# Editing a minibinder against a Paracoccaceae XRE regulator

The target is an XRE family transcriptional regulator from Paracoccaceae, or possibly one domain of it.

Target: MSTTPYRDTDLAQFIAKRVLELRPKTQADIASEAGFVNGNFLSMLKAGNSKLALDRVPALAGALECDPALLMRLALEQTVGSTAALALQEILGTPVSANERLWLAEIRDAAGNIDPRPTARARATIRGLFGK

Starting minibinder: MTLEEAAERARRIVEEGPALTEEEREDFLRFIDFVERSDLPEETWRNFLALAVAAVRAANEAAQ

Here is the predicted structure of the unmutated complex.
Amino acid sequence: MSTTPYRDTDLAQFIAKRVLELRPKTQADIASEAGFVNGNFLSMLKAGNSKLALDRVPALAGALECDPALLMRLALEQTVGSTAALALQEILGTPVSANERLWLAEIRDAAGNIDPRPTARARATIRGLFGK
Amino acid sequence: MTLEEAAERARRIVEEGPALTEEEREDFLRFIDFVERSDLPEETWRNFLALAVAAVRAANEAAQ
């Protein structure tokens, strides 16, 4: 029936985006560093064919050069299914890294908690900070 | 709370979780064993075990 049951999960989307961001590091390099014996497994995670076993998270986080707590959160949401993942998000909030939490705190302080919309000007300013 | 105490608490919650499938329960238990046997920094194993507990509780809530 479905060959990609995890395609729409935040984990699969995160992995696909992170693989692109890490170029010229290859999928083969990432898989090797994560200890994946099956050469297709990373591609299966990206495509949503397979879920990420929880005990593989620390090694994959190292290979993806990302916050292991963030990756664990995404893996847990993939494991428990969409309804439970929504409940988890209500308990813990949107999955963000430790550094992202610092950015959010700064935005809230600067904005005075008015919940500002990200305008085109604001978006361009932020992109400019990172040379974009 | 020590790592052993935190891991035992997490195992109890996983084993008693009515909403988990047998496969999900085994996945969580295997993960908790991995966390306990690994030489992870304290902040890391605390976060991992807390997240696992939260996920099991969320699954139980969703089943109601």

Nobody measured binding here, so every structure and outcome below is a model's prediction.

## The binder's third helix

Round 1 tried A55M in the binder's third helix. The starting design had no reliable pose, so A55 had no known partners. Computed binding went down. The variant's placement was also uncertain, leaving no contacts to explain the drop.

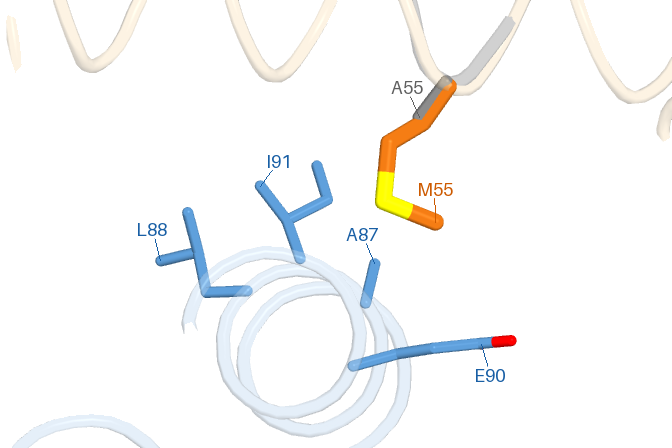
A55M near target A87, L88, E90 and I91, with the old binder overlaid on the new pose (old side chain gray, new orange, target blue). Dashes in these pictures mark polar contacts in a single prediction; the text follows the consensus of the predictions, so the two can differ.

Round 2 made A58S on the same starting design, a turn further along. It was predicted to impair binding, again without a settled pose. Serine favors helices less than alanine does, which may have mattered.

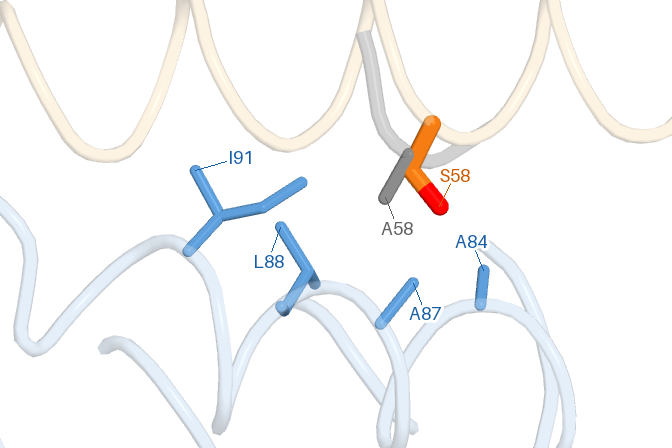
A58S with target A84, A87, L88 and I91.

Round 3 put a long, charged side chain at the neighboring unplaced alanine with A59R. This was expected to reduce affinity, and no dependable pose emerged to show why.

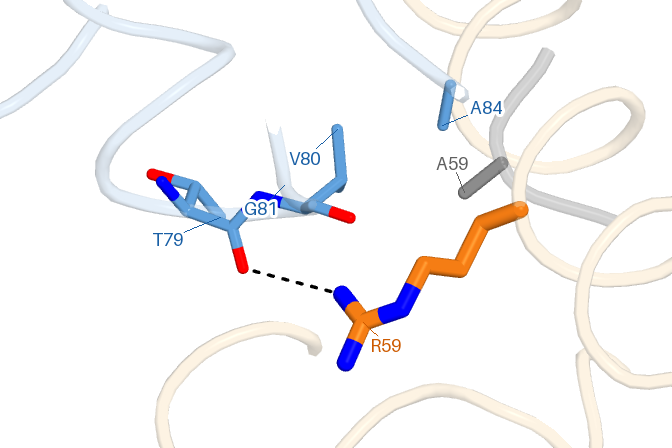
A59R beside target T79, V80, G81 and A84.

Round 4 reversed a charge with E61R, at another residue without known partners. Computed binding went up, and this became the working design. R61 made no consistent target contact, so the contacts left the gain unexplained.

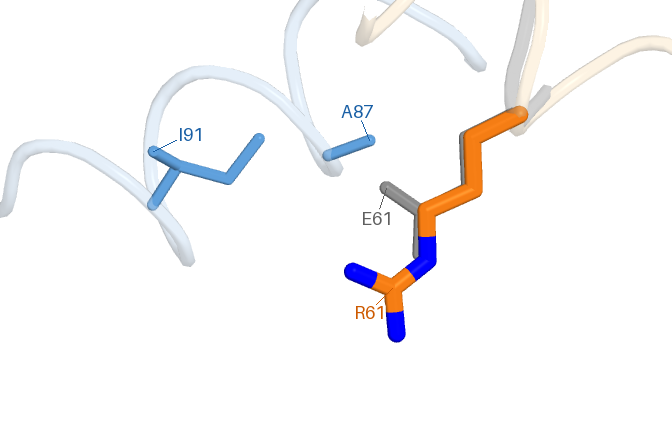
E61R near target A87 and I91.

## Around target P58, M72 and V80

Round 5 tested F48L. In the working design, the binder's F48 rested against target P58, P68 and M72. The edit was predicted to diminish binding sharply, and the pose became unreliable. Leucine probably could not cover this nonpolar patch as the broad aromatic ring had.

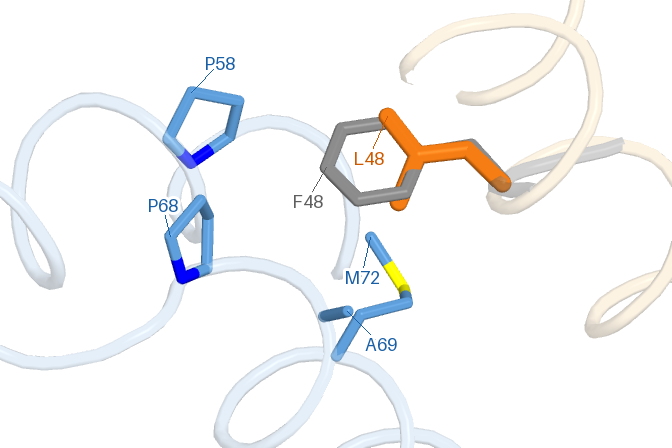
F48L overlaid on the earlier pose, with target P58, P68, A69 and M72.

Round 6 combined E24Q, A59V and N60D. In the binder's second helix, E24 grazed target T79 and V80; in the third, A59 brushed target A84 and N60 had no lasting partner. The set was predicted to improve binding and joined the working design.

Q24 hydrogen-bonded to the backbone of target T79 and V80, as an amide can, while V59 nestled against target V80 and A84. D60 stayed unengaged. Elsewhere, binder E23 formed a salt bridge with target K51, L40 reached target P58 and R61 met target A87, though D27 left target L54. This round alone could not apportion the credit.

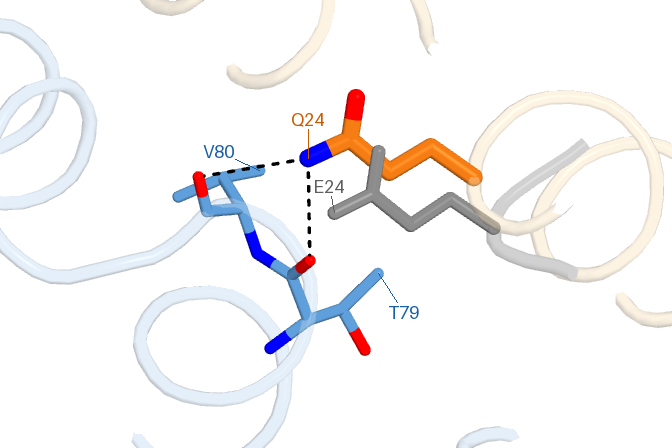
E24Q with target T79 and V80.

Round 7 repeated F48L on the updated design, where the ring still touched target P58, P68 and M72. Computed binding went down steeply. Leucine kept only M72, and binder L40, L51 and A55 lost their hold on target P58, M72 and L76, respectively. The ring apparently helped seat its neighbors too.

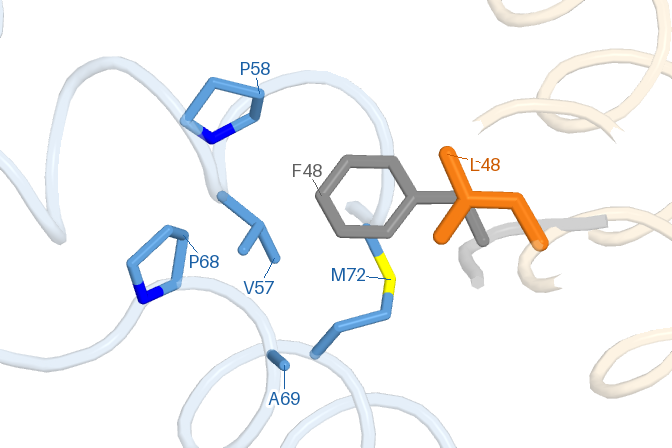
F48L among target V57, P58, P68, A69 and M72.

## Facing target A87 and L88

Round 8 introduced A58Q, where the binder's alanine lay against target A87 and L88. It was expected to reduce affinity greatly. Glutamine additionally reached target A84 and I91, and binder R30 and L51 picked up contacts. However, binder A54 left target L92, R61 left target A87, and Q24 lost its bond to target V80. A longer, polar side chain probably disturbed a close nonpolar fit.

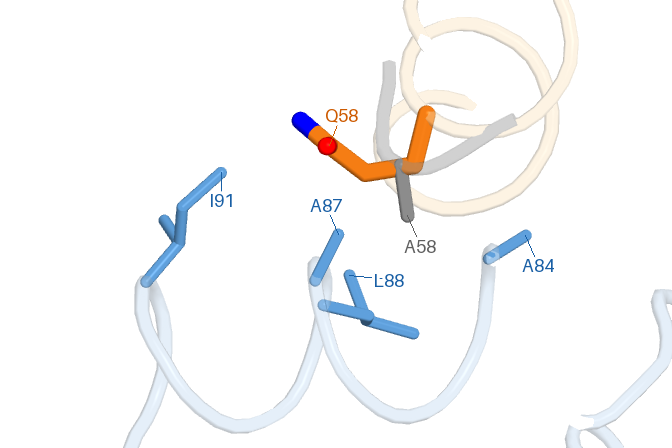
A58Q against target A84, A87, L88 and I91.

Round 9 brought together F34E, R57M and A58Y. Binder F34 had leaned on target D55 and P58, R57 had skimmed target I91, and A58 had sat on target A87 and L88. Computed binding went far down, with no trustworthy pose. An acid beside target D55 and crowding at binder position 58 were both plausible causes.

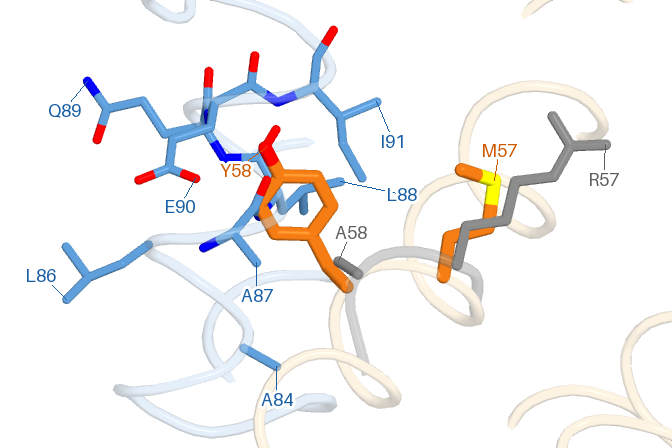
A58Y and R57M overlaid on the earlier pose, with target A84 and L86 through I91.

Round 10 made A58R alone, at the same contact with target A87 and L88. It was predicted to impair binding severely, and the binder lost its defined placement. Arginine's length and charge likely suited this snug site poorly.

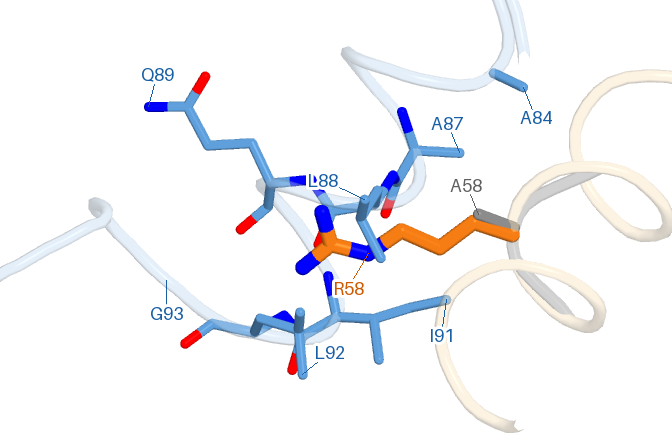
A58R overlaid on the earlier pose, near target A84, A87, L88, I91 and L92.

Round 11 paired F34Y and A58M with R61N. Binder F34 and A58 had the same partners as before, while R61 touched target A87 and formed a salt bridge with target E90. The trio was predicted to diminish binding greatly, and the pose became uncertain. Added bulk or the missing positive charge could have been responsible.

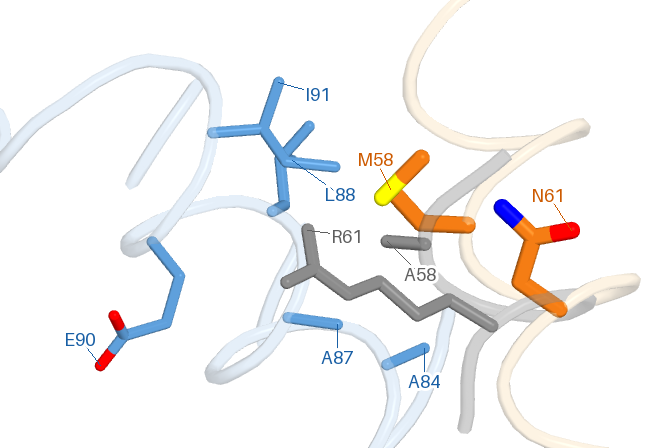
A58M and R61N with target A84, A87, L88, E90 and I91.

## From target A69 to A84

Round 12 tried N47E, where the binder's asparagine only just reached target A69. The edit was expected to enhance affinity and was carried forward. Glutamate packed more fully against A69, and it also suits a helix better than asparagine; either might have helped.

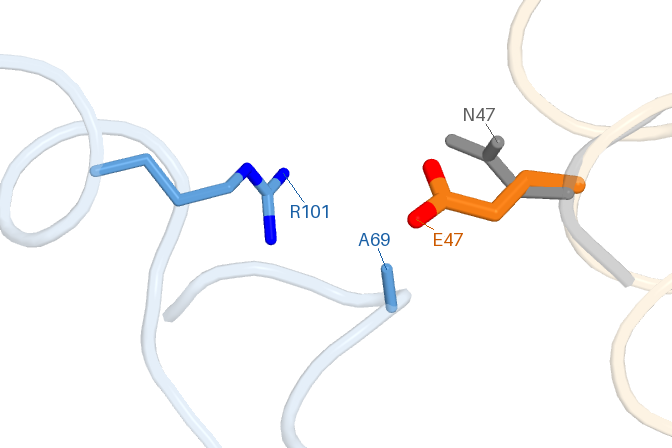
N47E near target A69 and R101.

Round 13 grouped F34I, F48I and A62T. Binder F34 had contacted target D55 and P58, F48 had covered target P58, P68 and M72, and A62 had met target T83 and A84. Computed binding went down heavily, leaving no credible pose. Losing the F48 ring was a likely contributor, given the leucine results, but was not isolated here.

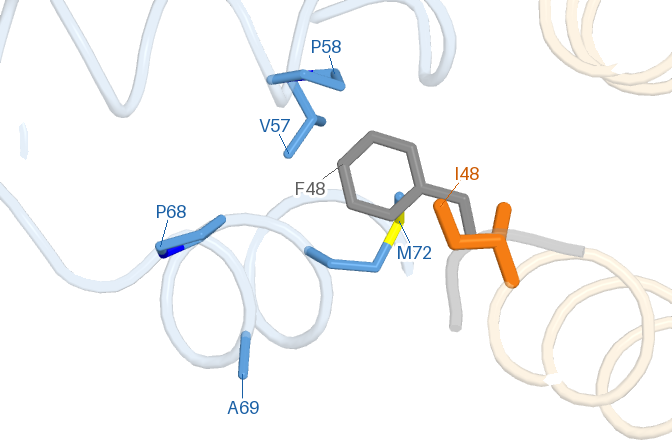
F48I with target V57, P58, P68, A69 and M72.

Round 14 enlarged the binder alanine resting on target L76 with A55V. This was predicted to impair binding markedly. Valine touched target L76, V80 and L88, while binder Q24 lost its bond to target V80 and F28 left target T79. As with methionine earlier, the larger side chain may not have fitted.

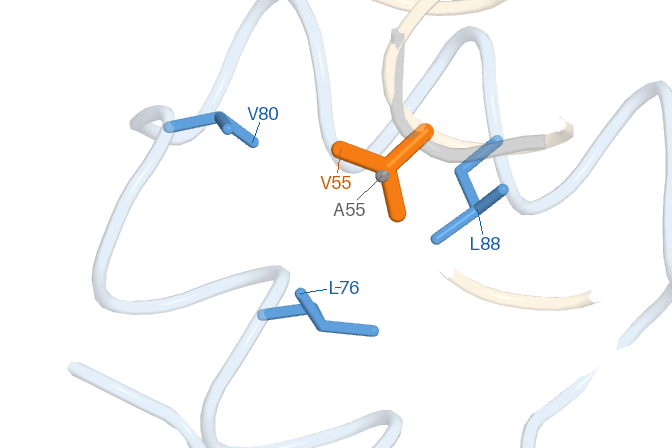
A55V among target L76, V80 and L88.

Round 15 undid an earlier edit with V59A, trimming the valine that sat on target V80 and A84. Computed binding went down. Alanine merely grazed A84, suggesting that valine's compact nonpolar bulk had contributed in round 6.

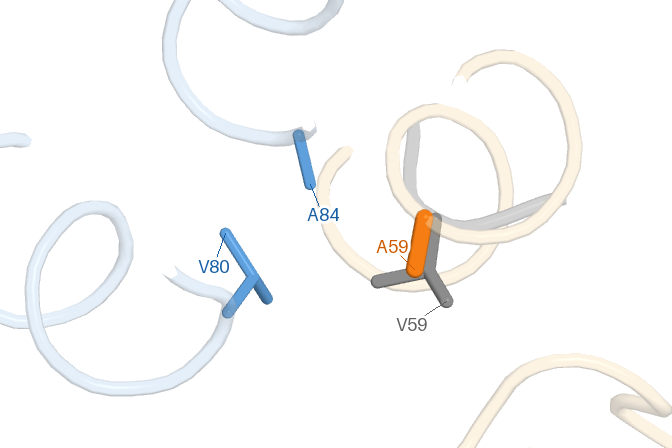
V59A beside target V80 and A84.

## Near target D55, A69 and L76

Round 16 made F34V, replacing the binder ring that lay on target D55 and P58. It was predicted to boost binding and entered the working design. Valine kept only D55, but binder R30 and F31 now packed there too, and T44 reached target P68. The smaller side chain perhaps let its neighbors settle closer. The Q24 and F28 contacts lost in round 14 vanished here as well, so their loss alone probably did not explain that earlier drop.

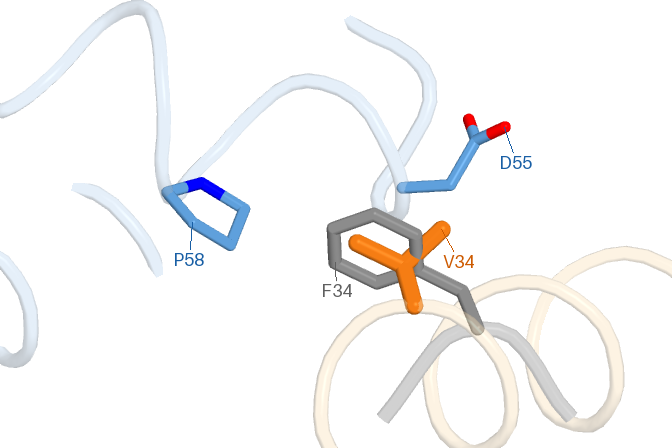
F34V with target D55 and P58.

Round 17 tested E47A. By now, binder E47 both touched target A69 and formed a salt bridge with target R101. Computed binding stayed about level, and the working design kept glutamate. Alanine made only faint contact with A69, while binder R30 gained a salt bridge with target D55. Either that compensated, or round 12's benefit came mostly from replacing asparagine with a better helix former.

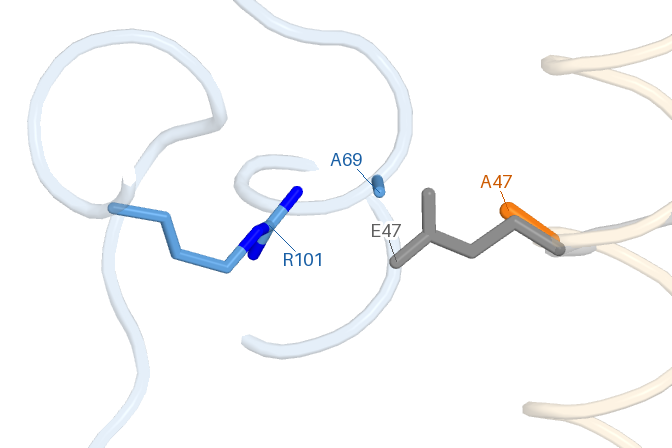
E47A near target A69 and R101.

Round 18 combined R30E, A55F and R61I. Binder R30 had rested on target D55, A55 on target L76, and R61 on target A87 while pairing with target E90. The set was expected to reduce affinity substantially, and no reliable pose remained. Charge repulsion, crowding and a lost salt bridge were all possible culprits.

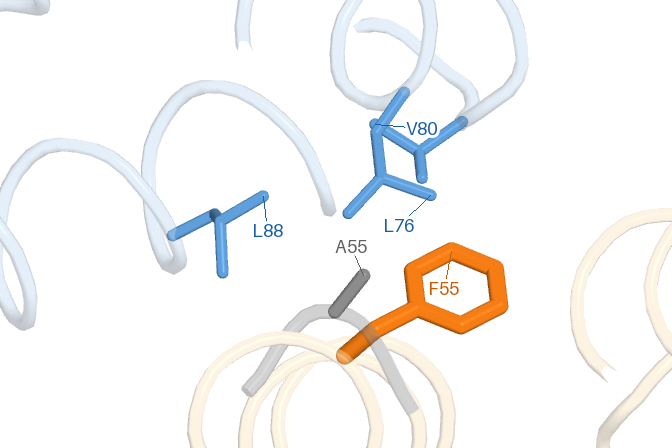
A55F with target L76, V80 and L88.

## The whole interface

The best design came from round 16 and carried E24Q, F34V, N47E, A59V, N60D and E61R. Its computed binding was far above the start's, with a confidently modelled interface.

Final minibinder: MTLEEAAERARRIVEEGPALTEEQREDFLRFIDVVERSDLPEETWREFLALAVAAVRAVDRAAQ

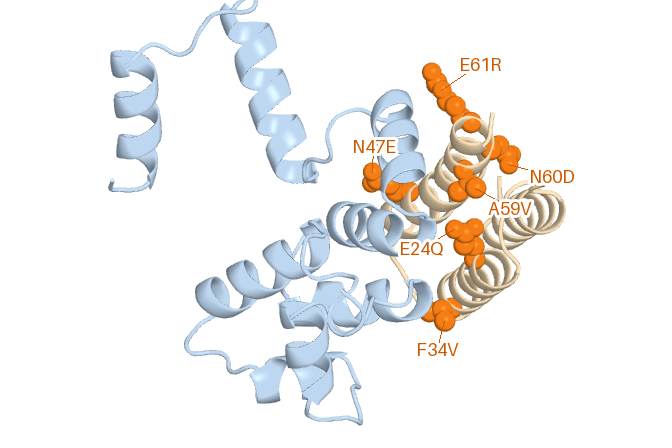
The final complex, with the target pale blue, the binder pale orange and side chains that differ from the start as orange spheres.

The predictions favor a nonpolar core built from the binder's second and third helices. F48 should stay aromatic over target V57, P58, P68 and M72. Binder F28, F31 and L51 also packed along the target surface spanning L54, M72 and L76, though they were never varied.

Side-chain size mattered nearby. The predictions favor alanine at binder position 55, facing target L76, and at 58, facing target A87 and L88. Valine was preferred at 59, against target V80 and A84, and over phenylalanine at 34, beside target D55.

At the rim, they favor arginine over glutamate at binder position 61, near target E90, and accept glutamate or alanine at 47. Binder E23 and D27 paired with target K51, and Q24 bonded to the backbone of target T79, but none was tested alone. The clearest things to avoid are replacing the F48 ring with a branched side chain and enlarging binder A55 or A58, even when the larger residue touches more of the target.